The target is a PepSY domain-containing protein from Photobacterium leiognathi.

Target sequence: MLFTQHSFADPTDEAPEVIGIPTAVKILEKSGYYDFRKIKVVREYNEIAVDARNKEGHRVELEMDLYTGEVVQEQLD

Starting antibody Fv, numbered sequentially along each chain: VH: QVQLQESGPGLVKPSETLSLTCTVSGFSIRHGGWHWVRQAPGKGLEWLGVITSNGPSLYNTPFTSRLTISVDTSKNQFSLKLSSVTAADTAVYYCARSRGDNIRHWGQGTLVTVSS VL: EIVLTQSPDFQSVTPKEKVTITCRASQSVDFDLHWYQQKPDQSPKLLIKHASTLKSGIPSRFSGSGSGTDFTLTINSLEAEDAATYYCQQDFDGLWTFGQGTKLEIK

The two are predicted to dock like this:
Amino acid sequence: MLFTQHSFADPTDEAPEVIGIPTAVKILEKSGYYDFRKIKVVREYNEIAVDARNKEGHRVELEMDLYTGEVVQEQLD
Amino acid sequence: QVQLQESGPGLVKPSETLSLTCTVSGFSIRHGGWHWVRQAPGKGLEWLGVITSNGPSLYNTPFTSRLTISVDTSKNQFSLKLSSVTAADTAVYYCARSRGDNIRHWGQGTLVTVSS
Amino acid sequence: EIVLTQSPDFQSVTPKEKVTITCRASQSVDFDLHWYQQKPDQSPKLLIKHASTLKSGIPSRFSGSGSGTDFTLTINSLEAEDAATYYCQQDFDGLWTFGQGTKLEIK
Repeated sequence: MLFTQHSFADPTDEAPEVIGIPTAVKILEKSGYYDFRKIKVVREYNEIAVDARNKEGHRVELEMDLYTGEVVQEQLD
Repeated sequence: QVQLQESGPGLVKPSETLSLTCTVSGFSIRHGGWHWVRQAPGKGLEWLGVITSNGPSLYNTPFTSRLTISVDTSKNQFSLKLSSVTAADTAVYYCARSRGDNIRHWGQGTLVTVSS
Repeated sequence: EIVLTQSPDFQSVTPKEKVTITCRASQSVDFDLHWYQQKPDQSPKLLIKHASTLKSGIPSRFSGSGSGTDFTLTINSLEAEDAATYYCQQDFDGLWTFGQGTKLEIK
């Protein structure tokens, strides 16, 4: 369902943007990932690449959607 | 699990266009980098280029005039076209997927022979 | 173009020995240097990423070191299954290159 947007100026003058690294870390910590070693924004790939441990304690390589923060891939490191 | 499979003709005549398709399963082609790498018989790996579903392609310098890499998101495939081939283009061609800056997933490779 | 030069091109090695393979970049690639193993008739396999980070599932006898222009892959106590060709690869400037390869054989 689409909603009609209210036409008024954004008081912060911010444009929509990629999620930042601090936000990405918070999302992942909430999902149980920890021990982050590498976080790289890869704009051309539409993703954030993250090396971390999952809830089971395994080293994993994560790929997050650059704009939504969804974890789209997890593989053993 | 991500799987990549190359397909296309194994024999191409000189001066014609080499055309290959990589079919991706187990992952959406909308994320990551999608590469072609080749290996001439008895030789080393040669990076040809990369494409992303939303970004421009980037080609290795010797190939900029002959190489086209394209993506078809509806089929979850990406393709290679290399024009004006010679015997020097005979190689095993790999498609590959990168996460960030290194290749994690390789196809099995397909030999393409350029011969009259 | 960043050229990666490996040494040696070929080495015949006795099992249990230590093997050292070098990769020298024509200009600094910082830590953006990765190592692959390719066994005969197989696709390459990532061993080490970012100069020194060993991929999970790779035996601990493999290690990597270096930064900038000079990098080393070390195999401590070589096993027969390590007979393969090894490649370094850089991604520093967006135009990826591979080293020419180092072939290891078992005596």

All structures and effects described here are predicted, and none comes from measurement.

The first round tests H:R104Y in CDR-H3 (H: and L: mark the binder's heavy and light chains, and target residues have no prefix). The model says this mutation weakens the interface relative to the starting design, which remains the reference, the best design so far. H:Arg104 forms a salt bridge with Glu61, on a target strand. The variant cannot be placed reliably, but a neutral tyrosine would give up that charge pairing, which may explain the loss.

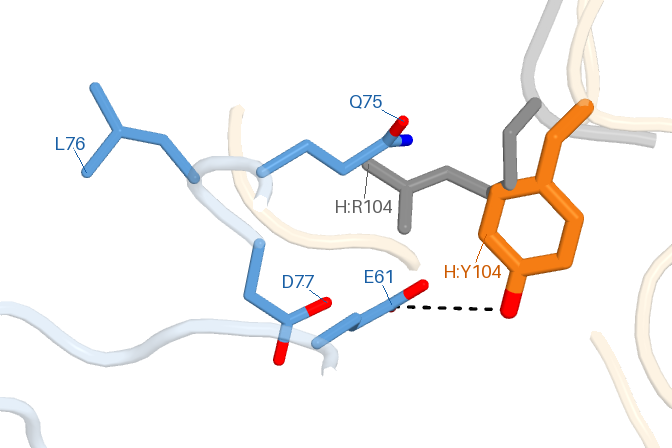
H:R104Y with Glu61, Gln75, Leu76 and Asp77, showing the old side chain in gray, the new one in orange and target residues in blue. Each close-up shows one of several predicted models, with close polar atoms joined by dashes; the text follows the consensus of the predictions, so the two can differ.

For H:H31R, in CDR-H1, the model output is improved binding. H:His31 lies against Asn46 and Val72 and hydrogen bonds to Asp65. Arginine keeps the Val72 contact and forms salt bridges with Glu47 and Asp65, so its reach and positive charge appear to suit this acidic patch. Elsewhere, H:His35 gains a hydrogen bond to Tyr45, L:Ser56 gains one to Asp77, and L:Asp32 pairs with Lys38. The backbone bond from H:Gly32 to Tyr45 is lost, as is packing of H:Phe27 against Val72 and H:Thr52 against Glu44. This variant becomes the reference.

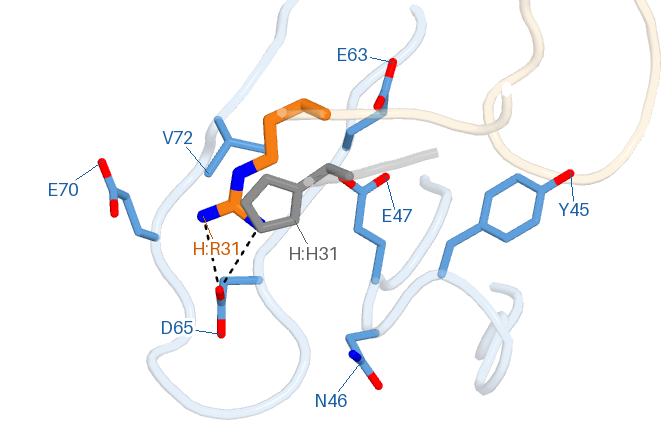
H:H31R with target residues including Asn46, Glu47, Asp65 and Val72.

The H:G33L variant, also in CDR-H1, is compared with the new reference, and its predicted binding is far worse. H:Gly33 only grazes Tyr45, in a helical part of the target, and the leucine variant yields no dependable complex. The site probably lacks room for a branched side chain, or the loop needs the backbone freedom of glycine.

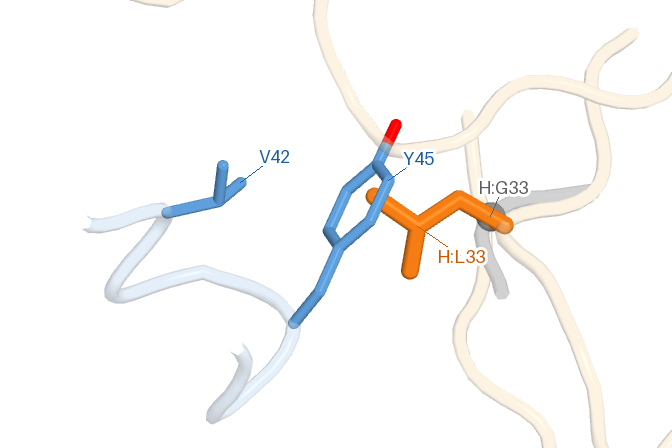
H:G33L overlaid on the reference pose, with Val42 and Tyr45.

Once H:R97H is introduced into CDR-H3, the antibody is expected to bind much more weakly. In the reference, H:Arg97 forms a salt bridge with Glu63. Histidine is shorter and mostly uncharged at neutral pH, so it is unlikely to sustain that pairing, although the variant's own contacts remain uncertain.

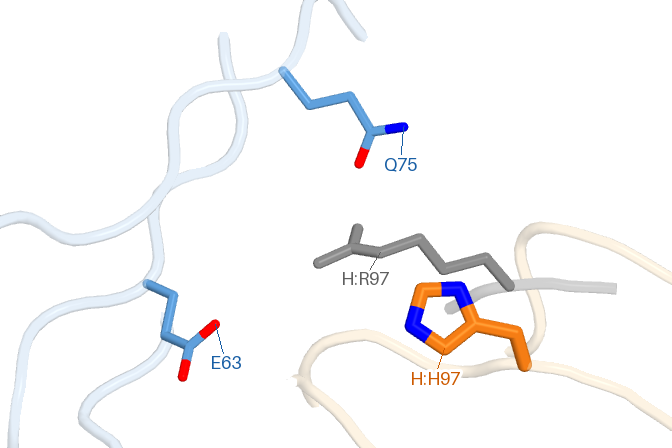
H:R97H with Glu63 and Gln75.

According to the model, H:R99S greatly weakens the interface. H:Arg99, in CDR-H3, rests against Ala49, Glu61 and Glu63, hydrogen bonds to the backbone of Val50 and Leu62, and forms a salt bridge with Asp51. No trustworthy arrangement emerges for serine. Its small, neutral side chain presumably cannot replace a residue that ties into the target's strands through both shape and charge.

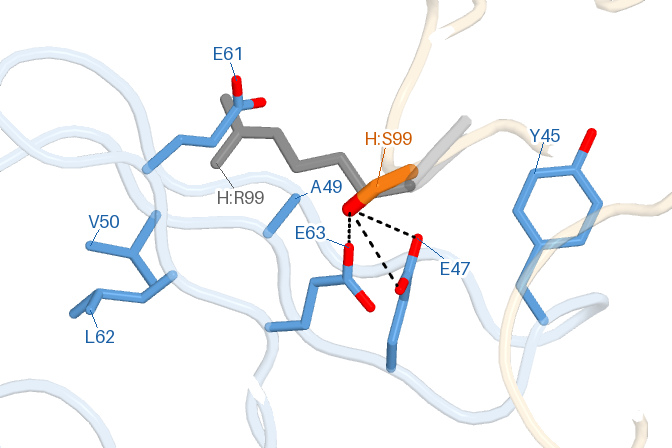
H:R99S with target residues including Ala49, Val50, Glu61, Leu62 and Glu63.

The next round tests L:F31N in CDR-L1, for which the model returns improved binding. L:Phe31 has no consistent contact with the target, whereas asparagine hydrogen bonds to Lys38. The amide oxygen offers the lysine a polar partner that the phenyl ring lacks, a plausible source of the gain. The mutation joins H:H31R in the reference.

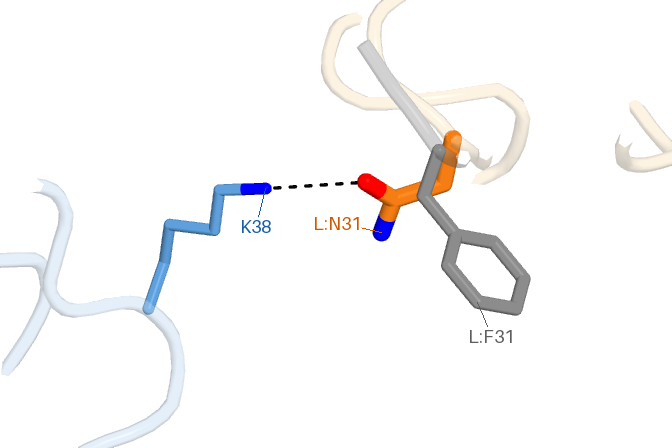
L:F31N with Lys38.

The H:R31H variant, which restores the starting histidine, is assessed against this reference, and its computed binding is worse. Here H:Arg31 pairs with Asp65 and lies against Val72, while histidine retains only the Val72 contact. The comparison again suggests that the advantage of arginine comes from its charged end.

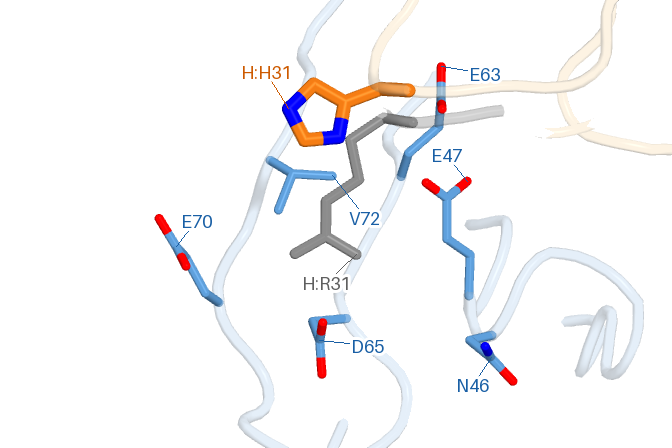
H:R31H with target residues including Glu47, Asp65 and Val72.

With H:G100W in CDR-H3, the antibody is predicted to become a far weaker binder. H:Gly100 makes only glancing contact with Val42 and Tyr45, and the model cannot settle on a placement for the variant. A bulky indole may crowd this surface or distort the loop that carries the neighboring H:Arg99.

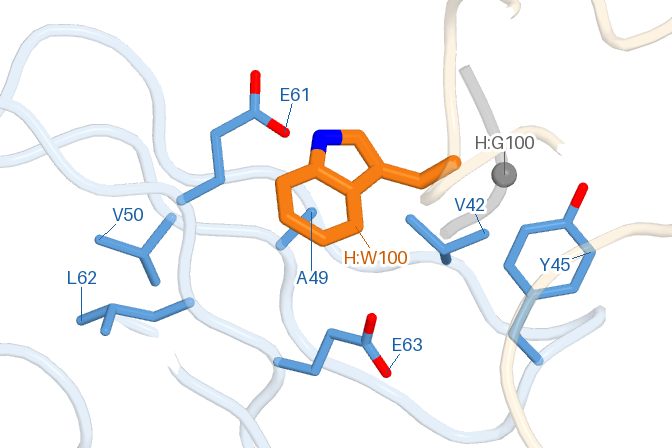
H:G100W with target residues including Val42, Tyr45 and Ala49.

The model indicates that H:R97S severely weakens the interface. Serine has neither the length nor the charge to reproduce the salt bridge from H:Arg97 to Glu63, and the resulting complex is poorly defined. Since both a small polar residue and histidine fare badly here, loss of the charge pair is a likelier cause than crowding.

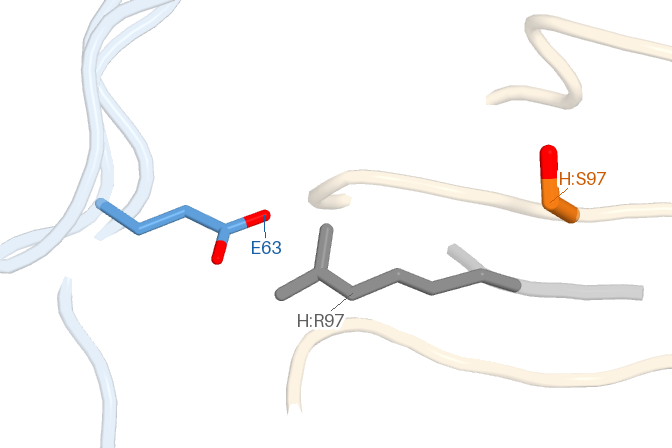
H:R97S with Glu63.

For H:T52Y, in CDR-H2, the prediction is heavily impaired binding. H:Thr52 sits against Tyr45 in the reference, but the variant has no reliable binding geometry. A large aromatic ring may simply not fit where the compact threonine meets the target's helix.

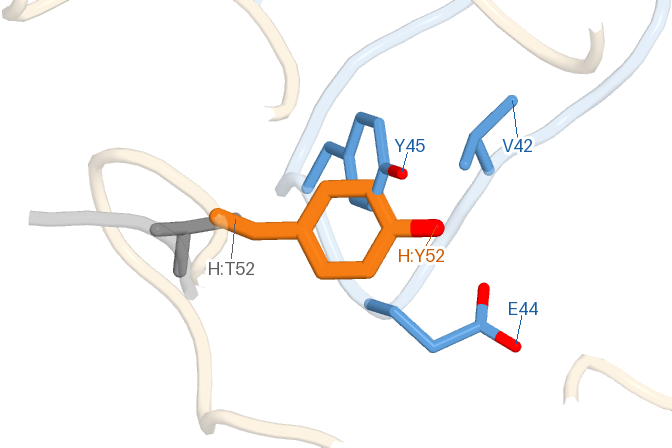
H:T52Y overlaid on the reference pose, with Val42, Glu44 and Tyr45.

The H:G32R variant is set against the reference, and the model judges its binding far worse. H:Gly32, in CDR-H1, lightly brushes Tyr45, Glu47 and Glu63. The nearby glutamates might seem to invite a positive charge, yet no credible complex is obtained with arginine. Its bulk, or the loss of glycine's flexibility, probably outweighs any attraction.

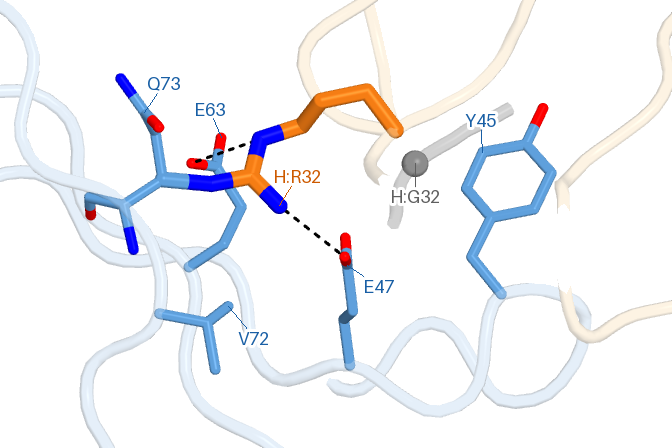
H:G32R with Tyr45, Glu47, Glu63, Val72 and Gln73.

Once L:N31K is introduced, predicted binding becomes much weaker. The mutation removes the CDR-L1 asparagine that hydrogen bonds to Lys38. Where the new side chain would settle is unclear, but a charged lysine cannot accept that bond and would be expected to repel Lys38.

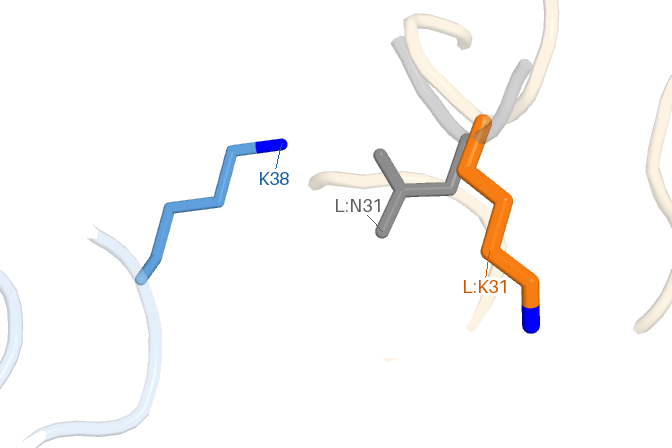
L:N31K overlaid on the reference pose, with Lys38.

The model says L:K49N weakens the interface sharply. Although it belongs to the framework, L:Lys49 forms salt bridges with Asp51 and Glu61 on the target's strands and with Asp77 in a loop. The variant cannot be positioned with confidence. A shorter, neutral asparagine would likely leave this acidic cluster short of a countercharge.

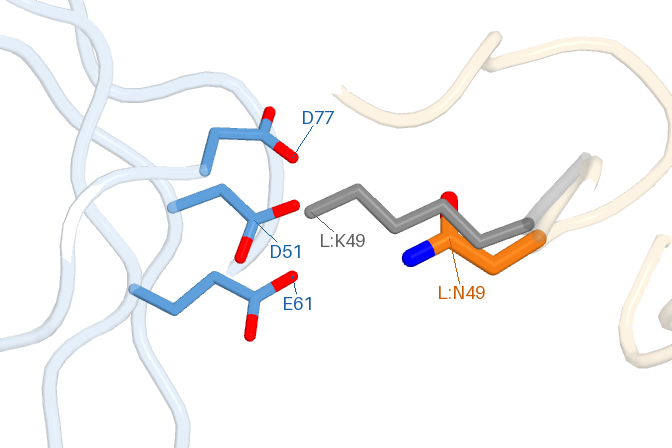
L:K49N overlaid on the reference pose, with Asp51, Glu61 and Asp77.

Model output for L:W96Y, in CDR-L3, shows improved binding. Tryptophan and tyrosine both make only marginal contact with Tyr45. Elsewhere, the backbone of H:Gly100 gains a hydrogen bond to Lys40, but H:His35 and H:Ser98 lose theirs to Tyr45, and H:Asp101 comes close to the like-charged Asp51. These mixed changes do not clearly explain the gain. The mutation is carried into the reference.

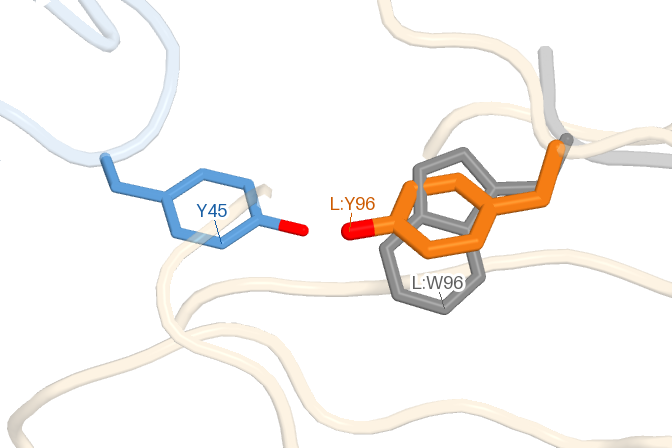
L:W96Y with Tyr45.

The H:G32N variant is compared with the updated reference, and its predicted binding is worse. Where glycine only skims Tyr45, Glu47 and Glu63, asparagine hydrogen bonds to Glu63. However, H:Arg31 trades its salt bridge with Asp65 for one with Glu63, and Gln75 bonds to H:Arg97 instead of H:His105, while L:Asp32 gains packing against Lys40. The new bond apparently does not repay the cost of accommodating a side chain here.

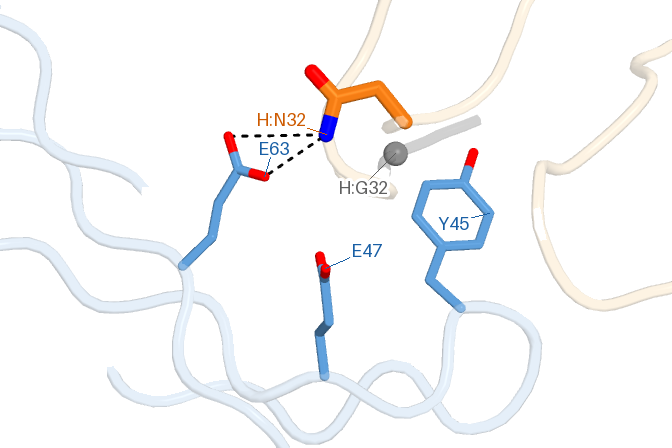
H:G32N with Tyr45, Glu47 and Glu63.

With H:R31V in place, the antibody is expected to bind far more weakly. In this reference, H:Arg31 forms salt bridges with Glu47 and Asp65 and touches Val72. Valine might offer nonpolar contact but cannot pair with the acidic groups, and its complex is too uncertain to interpret. As with histidine, the missing charge is a likely factor.

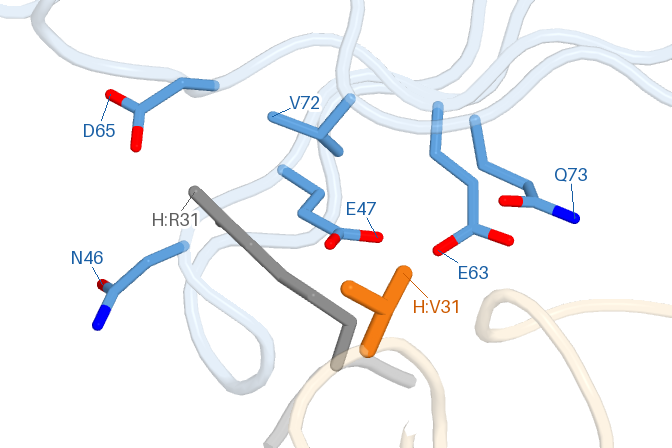
H:R31V overlaid on the reference pose, with target residues including Glu47, Asp65 and Val72.

In the model, H:H105N weakens the interface. H:His105, in CDR-H3, hydrogen bonds to Gln75, which asparagine scarcely reaches. Gln75 instead bonds to H:Arg97 and contacts H:Arg104, which loses its packing against Asp77. The shorter amide seems unable to stand in for the imidazole, and the rearranged contacts do not appear to compensate.

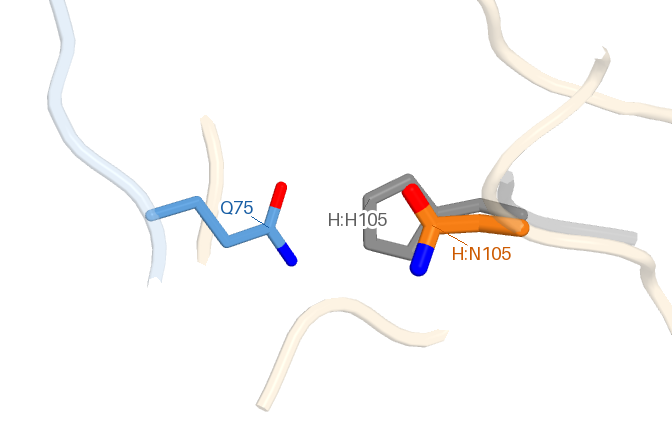
H:H105N with Gln75.

For H:T52A, the model reports essentially unaltered binding, and the reference keeps threonine. Alanine rests against Tyr45 just as threonine does, while H:Val50 gains contact with Tyr45 and H:Pro56 with Glu44. Taken with the tyrosine variant, this suggests that small size matters more at this CDR-H2 position than the hydroxyl group.

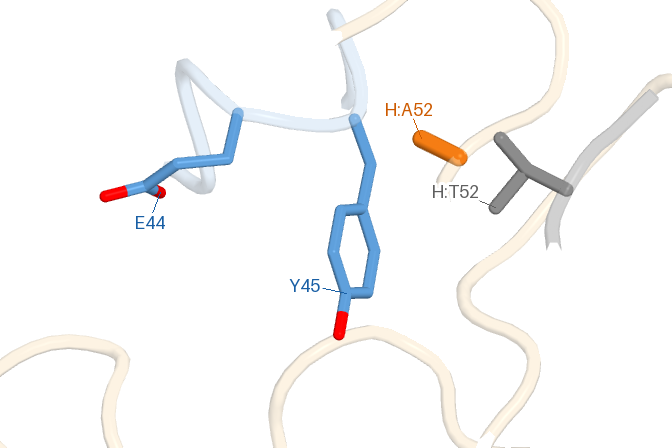
H:T52A with Glu44 and Tyr45.

The best design of the series carries H:H31R, L:F31N and L:W96Y. It is predicted to bind far better than the starting design, and its interface is modelled with confidence.

Final sequence: VH: QVQLQESGPGLVKPSETLSLTCTVSGFSIRRGGWHWVRQAPGKGLEWLGVITSNGPSLYNTPFTSRLTISVDTSKNQFSLKLSSVTAADTAVYYCARSRGDNIRHWGQGTLVTVSS VL: EIVLTQSPDFQSVTPKEKVTITCRASQSVDNDLHWYQQKPDQSPKLLIKHASTLKSGIPSRFSGSGSGTDFTLTINSLEAEDAATYYCQQDFDGLYTFGQGTKLEIK

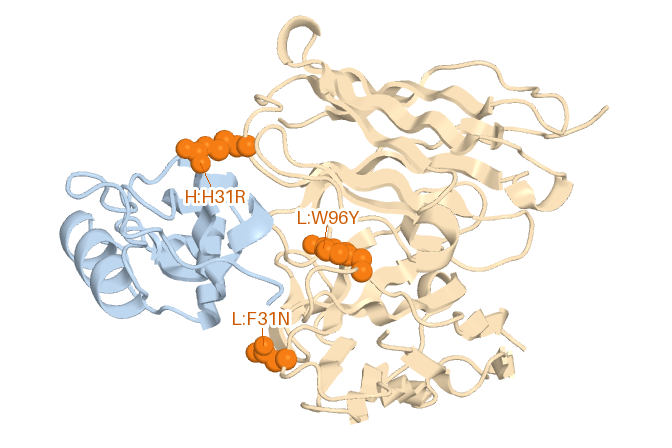
The whole final complex, with the target in pale blue, the binder in pale orange and side chains that differ from the start as orange spheres.

The predictions favor a binder that meets the target's acidic strands with long, positively charged side chains. H:Arg31 pairs with Glu47 and Asp65, H:Arg97 with Glu63, H:Arg99 with Asp51, H:Arg104 with Glu61, and L:Lys49 with Asp51, Glu61 and Asp77. Every tested replacement of these residues lowers predicted binding, often greatly. Beside Gln75, histidine at H:105 is preferred to asparagine.

The basic patch at Lys38 and Lys40 calls for hydrogen bond acceptors and acidic groups, supplied by L:Asn31, L:Asp32 and L:Asp91, although the aspartates are not varied in these rounds. Around Tyr45, the predictions favor glycine at H:32, H:33 and H:100, threonine or alanine at H:52, and tyrosine over tryptophan at L:96. They argue against removing positive charge opposite the acidic strands, placing lysine beside Lys38, or adding bulk near Tyr45, even where the existing residue makes little contact.